The target was a DUF6916 family protein from Caldimonas.

Target sequence: MPTSPSLEYFAGAMGSTFTLELQARPAAQAELKCVDQRVAMSEAHECFSLLFVLPSGVELPQALYTLRPADSADAWELLMTPVRPEADGRRCLEAVFHRHKQAPDKQ

Starting binder sequence: SRRERRAKRLIKRILKLMVKAYESWRVKRFASGVPVKDDDEPIQAFARAWRLFQEAKKEKLASEEELERIEKLLKRLFKLLYEEN

Here is the predicted structure of the unmutated complex.
Amino acid sequence: MPTSPSLEYFAGAMGSTFTLELQARPAAQAELKCVDQRVAMSEAHECFSLLFVLPSGVELPQALYTLRPADSADAWELLMTPVRPEADGRRCLEAVFHRHKQAPDKQ
Amino acid sequence: SRRERRAKRLIKRILKLMVKAYESWRVKRFASGVPVKDDDEPIQAFARAWRLFQEAKKEKLASEEELERIEKLLKRLFKLLYEEN
């Protein structure tokens, strides 16, 4: 079983709010704003990035966060890094995946 | 210059992430003897370094010689994390 969800899952979840935890404590709610495909190092791999927007006034450092969707008991660990803020000043975190492609007939 | 300062910060971040990926991989292998999984911290640190490297390469923020050296290190790290793990 994969330990984290697919690019397709995240693409369908754009606009949704997730809970970020740090060291088993809630750190913030975050909105998934962008899912972008990126160039992978090899053709056997995929690379994509997730951009999360934090609420106004919230600033979080680079760390390994637990990401939880609002409507399930799922949890995934993501290394998230501050990136350029939104035009309105809200802070953003980015996570990047680089993993083997799943064969289409194994979905 | 601003561009040179941005370039130095970006290169430094790439190298730090590569060290983090390697050290995190070592710790997990030493502690458990089990291979790291595709989305464990060492892999995500590598993925971040690779994304930043692609930015540095696209914007030509370092010499071709320096970019080639960093790419060779990233390829060795890729082999370690995905092939020799």

All structures and rankings here came from computed predictions, not from measurements of binding.

## Design 1

The starting binder, the first template, received Asp38 to Asn, Gln44 to Leu and Leu74 to Val, and the result ranked far lower. Gln44, in helix 2, had hydrogen-bonded to the backbone of target Glu77 and Leu79. Leucine, with no polar group to offer a strand, only grazed them. The other edited positions kept their contacts, making the lost hydrogen bonds the likeliest cause.

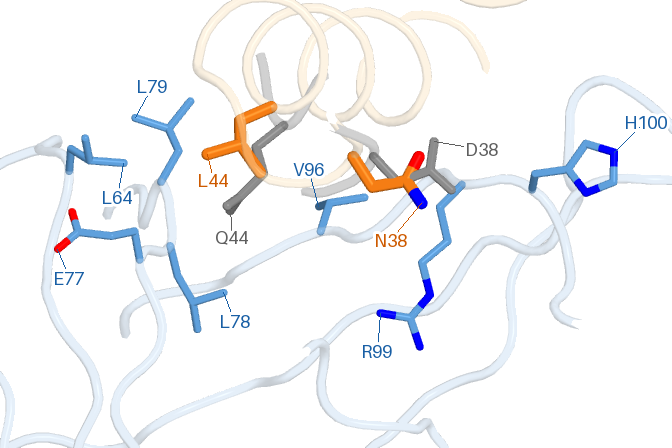
Gln44 to Leu and Asp38 to Asn, with old side chains gray, new ones orange, and target residues including Glu77, Leu79 and Arg99 blue. Throughout, dashed lines are the polar contacts of just the one model drawn; the discussion ignores those that don't recur across predictions.

## Design 2

Glu41 to Asp, Gln54 to Arg and Tyr82 to Lys were together predicted to be strongly deleterious. No reliable pose emerged, leaving only the old contacts as clues. Tyr82, in helix 3, had rested against target His45 and hydrogen-bonded to His98, a double role that flexible, charged lysine would probably fill poorly. Shortening Glu41 may also have cost its contact with target Leu64.

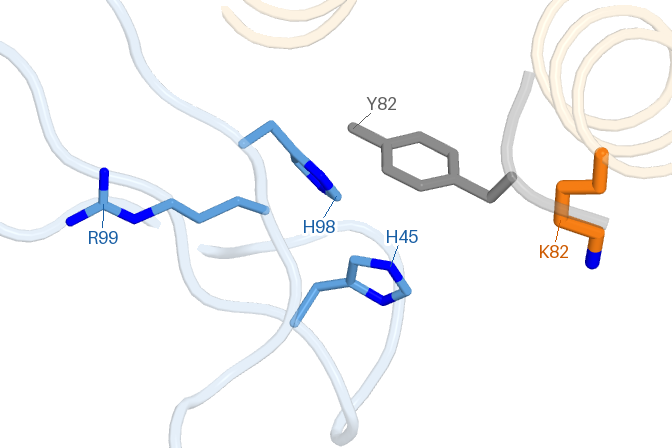
Tyr82 to Lys, overlaid on the template's pose, beside target His45, His98 and Arg99.

## Design 3

With Asp39 to Gln, Trp50 to Phe and Arg51 to Leu, the binder ranked far below the template. Loop residue 39 lost its salt bridge to target Arg99 and its hydrogen bond to Ser4. In helix 2, Phe50 preserved the packing but lacked tryptophan's ring NH, which had bonded to the target's Val39 backbone. Leu51 gave up a salt bridge to target Glu94. Any of these polar losses could have mattered.

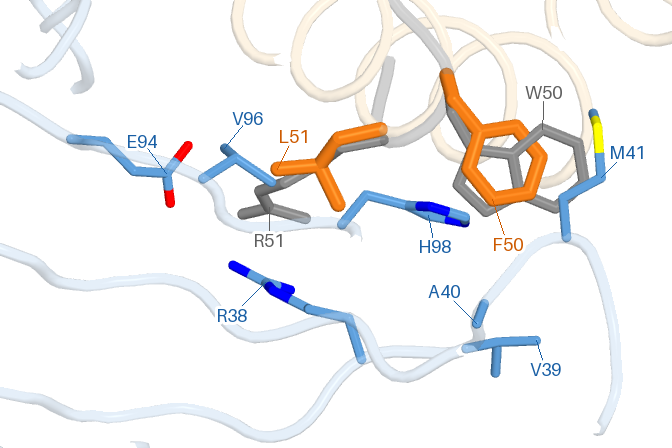
Trp50 to Phe and Arg51 to Leu near target Arg38, Val39, Met41 and Glu94.

## Design 4

Leu17 to Lys, Asp38 to Gly and Ala47 to Gly ranked far lower as a set. Ala47, in helix 2, had nestled against target Val96, Phe97 and His98. Glycine lost most of that contact and tends to destabilize helices, while Gly38 scarcely reached target Arg99. These losses apparently outweighed a new hydrogen bond from Lys17 to target Gln62.

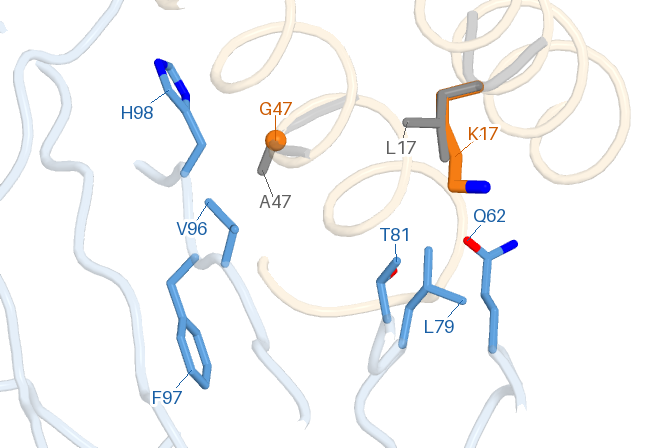
Ala47 to Gly and Leu17 to Lys, with target Gln62, Val96, Phe97 and His98.

## Design 5

The combination of Tyr22 to Leu, Val34 to Lys and Asp38 to Glu ranked higher and became the template. Glutamate, one carbon longer than aspartate, kept the loop against target Arg99 and added a hydrogen bond to the backbone of target His100, while its own backbone bonded to target Thr3. Positions 22 and 34 made no consistent contact, so Glu38 was the plausible contributor, though it was not tested alone.

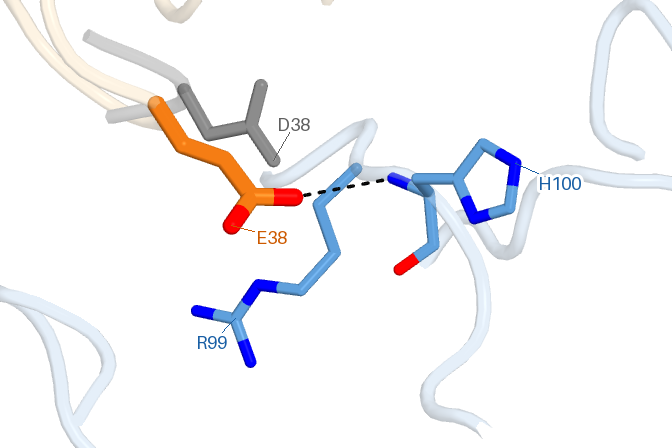
Asp38 to Glu beside target Arg99 and His100.

## Design 6

Asp39 to Trp, Arg51 to Asn and Leu74 to Phe were predicted to be highly deleterious. Two salt bridges disappeared, from Asp39 to target Arg99 and from Arg51 to target Glu94, because neither replacement carried a charge. Phe74 gained packing against target Met41, and binder Glu38 now paired with Arg99, but this seemingly did not compensate. Design 3 had lost the same two bridges.

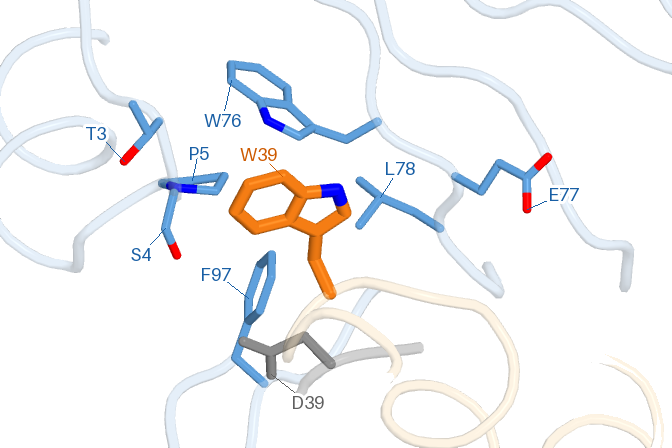
Asp39 to Trp among target residues including Thr3, Ser4 and Phe97.

## Design 7

A design carrying Arg13 to Glu, Ala45 to Pro and Lys75 to Glu ranked lower. Glu75 still lay against target Met41, and Pro45 even gained contact with target Leu79. However, proline lacks the backbone NH that helices use for hydrogen bonding and may have distorted helix 2. Consistent with that, binder Ala47 lost contact with target Phe97.

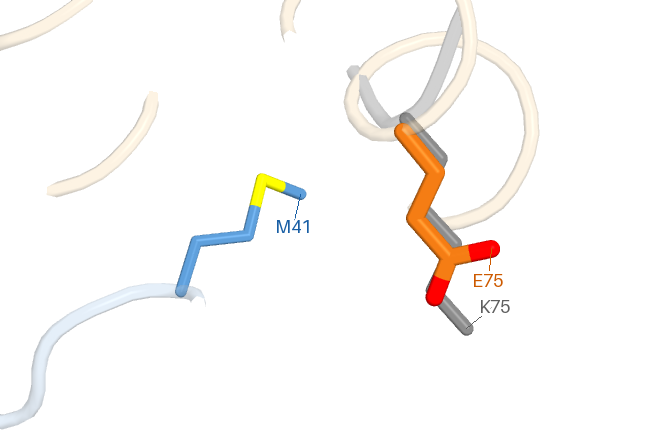
Lys75 to Glu next to target Met41.

## Design 8

Ile43 to Lys, Ala47 to Ile and Leu74 to Ile sent the binder far down the ranking. It could not be placed on the target with confidence. Positions 43 and 74 had made only glancing contacts, whereas Ala47 had sat directly against the target strand from Val96 to His98. Branched isoleucine probably needed more room than that site offered.

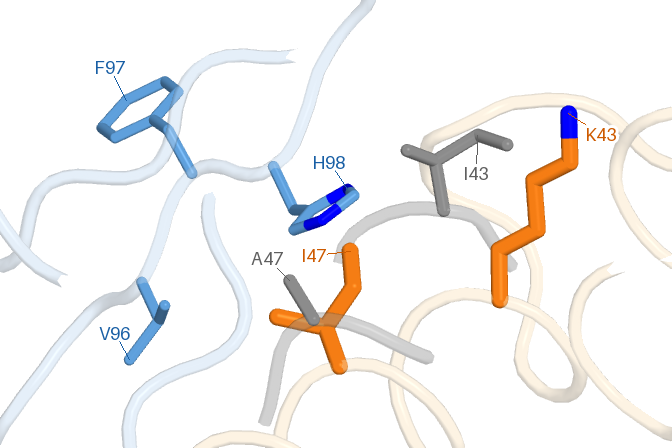
Ala47 to Ile and Ile43 to Lys, with target Val96, Phe97 and His98.

## Design 9

Lys20 to Leu, Gln54 to Val and Glu68 to Lys were predicted to be beneficial, and all three entered the template. Position 20, in helix 1, lay against target Leu79 before and after, and leucine may have suited that nonpolar neighbor better. Val54 only brushed target Val39, Lys68 had no regular partner, and binder Arg51 regained packing against target Glu94. These small differences did not clearly explain the gain.

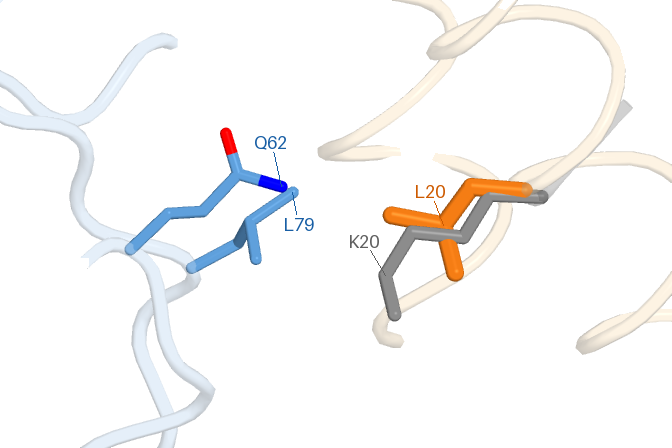
Lys20 to Leu near target Gln62 and Leu79.

## Design 10

Three helix 2 edits, Phe46 to Gln, Ala47 to Gln and Arg48 to Lys, gave a design that ranked much lower. Its pose was uncertain. Lysine conserved the charge that had paired with target Glu94, so the glutamines were the stronger suspects. One removed an aromatic ring from target Met41 and His98, and the other put a larger, polar group into alanine's snug site.

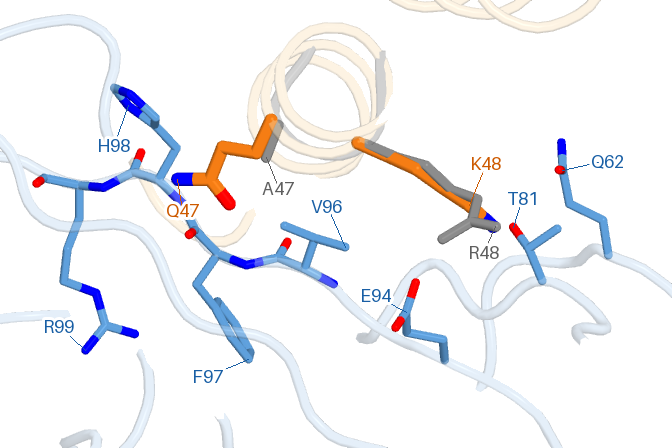
Ala47 to Gln and Arg48 to Lys, overlaid on the template's pose, near target Thr81, Glu94, Val96 and His98.

## Design 11

Leu17 to His, Gln44 to Met and Ala47 to Ile were predicted to be severely deleterious. No dependable complex was obtained. Methionine could not reproduce the hydrogen bonds of the Gln44 amide to the target backbone, and isoleucine presumably crowded position 47, as suspected in design 8. Either edit might have been enough.

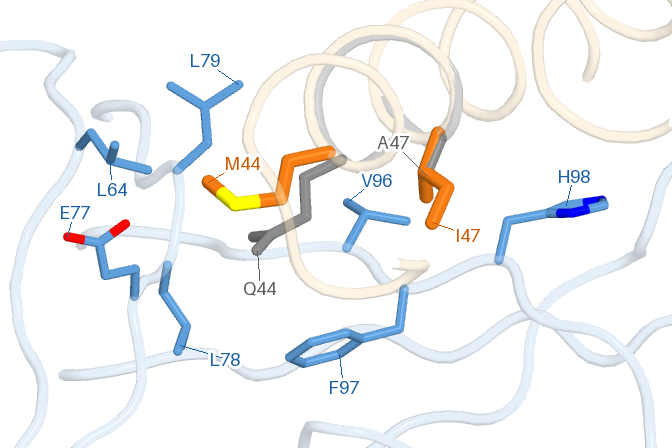
Gln44 to Met and Ala47 to Ile, placed on the template's pose, with target Glu77, Leu79, Val96 and Phe97.

## Design 12

After Asp39 to His, Ala47 to Met and Leu74 to Asp, the binder ranked far lower. Its placement was unresolved, but the chemistry suggested several problems. His39 lacked the negative charge that had paired with target Arg99, Met47 added bulk against the target strand, and Asp74 put a charge near the target's nonpolar Met41.

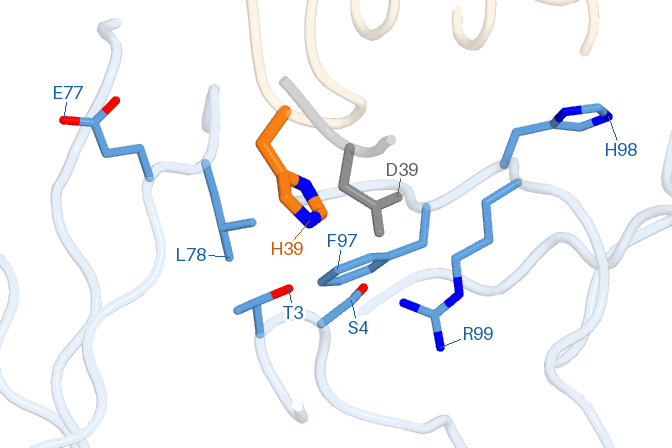
Asp39 to His, with target Ser4, Phe97 and Arg99.

## Design 13

The prediction for Glu41 to Val, Trp50 to Gln and Phe78 to Gln was strongly deleterious. There was no trustworthy pose to inspect. In the template, Trp50 had covered target Ala40 and Met41, while Phe78, in helix 3, had met target Met41, His45 and His98. Replacing both rings with polar amides probably dismantled much of the packing around that methionine.

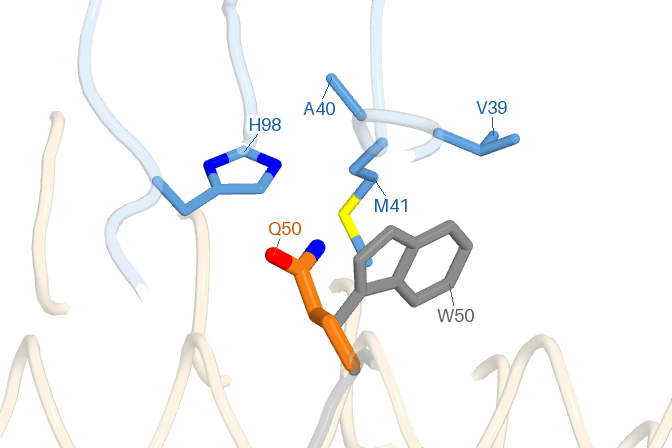
Trp50 to Gln, superimposed on the template's pose, beside target Val39, Ala40 and Met41.

## Design 14

Phe46 to Met, Arg48 to Lys and Arg51 to Glu were predicted to be roughly neutral, and the template was kept. Met46 lost target His98 but held Met41, and Lys48 preserved the salt bridge to target Glu94. Position 51 lay between opposite target charges, Arg38 and Glu94. Arginine had paired with Glu94 while sitting close to Arg38, and glutamate did the reverse, plausibly an even trade.

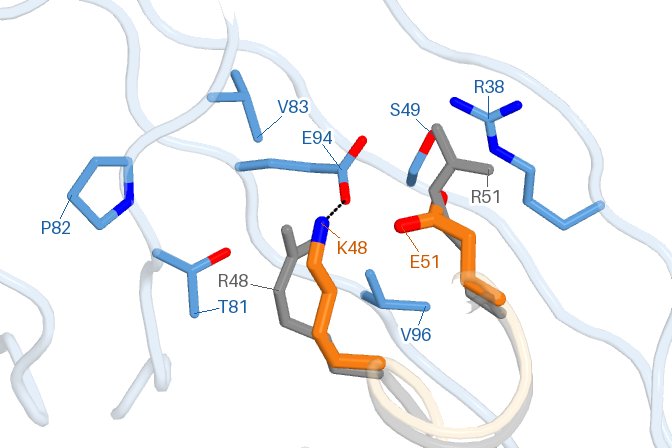
Arg51 to Glu and Arg48 to Lys near target Arg38, Thr81, Glu94 and Val96.

## Design 15

Combining Phe46 to Pro, Arg48 to Glu and Phe78 to Tyr produced a far lower rank. The binder shifted on the target, and its Asp39 lost the salt bridge to target Arg99. Pro46 made no lasting contact, Glu48 faced the like charge of target Glu94, and Tyr78 lost target His45. Repulsion and a disturbed helix 2 were both reasonable explanations.

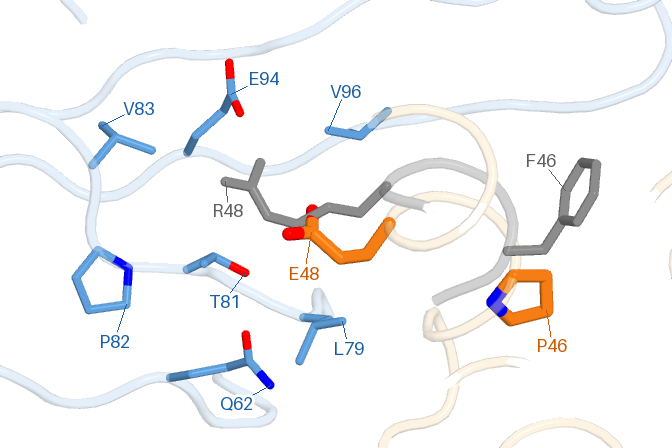
Arg48 to Glu and Phe46 to Pro, with target Leu79, Thr81 and Glu94.

## Design 16

Phe46 to Leu, Leu74 to Arg and Phe78 to Leu ranked far below the template. All three new side chains touched target Met41, but neither leucine reached target His98, and Leu78 also lost target His45. Design 14 had tolerated losing the ring at position 46, which pointed toward Phe78 or the loss of both rings, although the new charge at 74 could not be excluded.

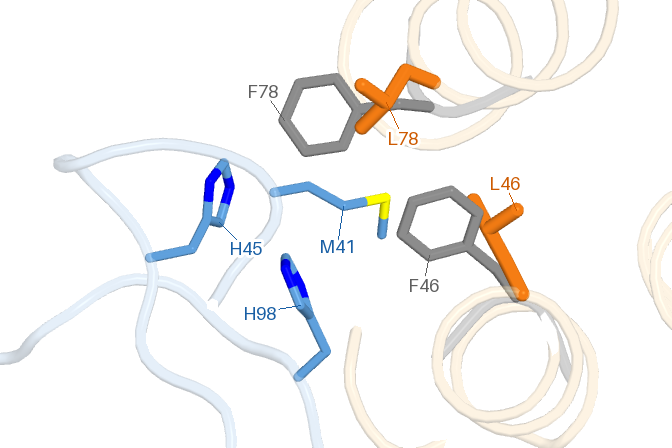
Phe78 to Leu and Phe46 to Leu beside target Met41, His45 and His98.

## Design 17

Three helix 1 edits, Arg13 to Glu, Leu17 to Asp and Val27 to Glu, ranked higher together and were carried forward. Leu17 had only skimmed target Gln62, whereas aspartate hydrogen-bonded to it, and binder Arg48 gained packing against target Val96. Positions 13 and 27 had no stable contacts. The new bond may have helped, although one to Gln62 had not rescued design 4.

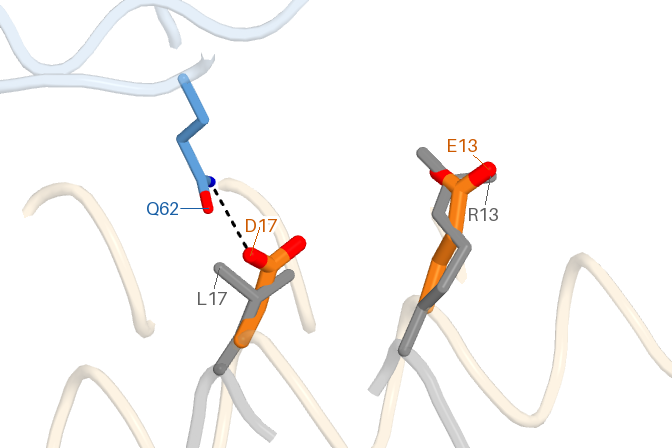
Leu17 to Asp and Arg13 to Glu, with target Gln62.

## The final design and the target's preferences

Design 17, which also carried the edits of designs 5 and 9, was the best overall. It ranked far higher than the start and had a confidently predicted interface.

Final binder sequence: SRRERRAKRLIKEILKDMVLALESWREKRFASGKPVKEDDEPIQAFARAWRLFVEAKKEKLASEEELKRIEKLLKRLFKLLYEEN

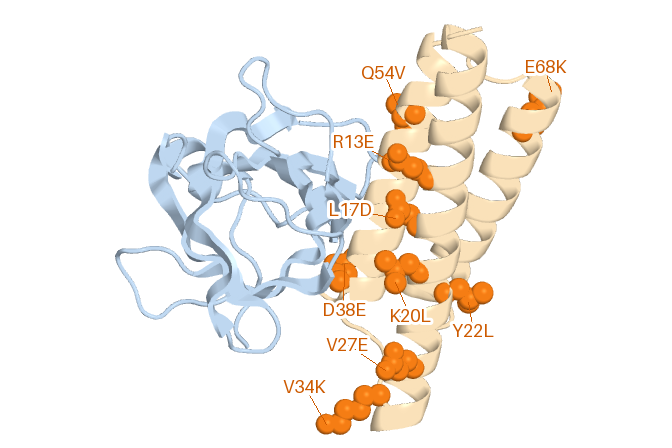
The final complex, with the target pale blue, the binder pale orange and side chains that differ from the start as orange spheres.

Because edits always came in groups, each position's role remained an inference. In helix 2, the predictions favored a small alanine at 47 against target Val96 to His98, a glutamine at 44 to bond with the target backbone, and a positive charge at 48 for target Glu94. Around target Met41, His45 and His98, they favored aromatic side chains at 50, 78 and 82, with Trp50 and Tyr82 also supplying hydrogen bonds. Position 46 appeared to accept methionine, and 51 either charge.

Toward the edges, the predictions favored acidic Glu38 and Asp39 near target Arg99 and, more tentatively, leucine at 20 and aspartate at 17. They argued against glycine or anything larger than alanine at 47, proline in helix 2, a negative charge at 48, and replacements that stripped away the aromatic packing or the hydrogen bonds to the target's backbone.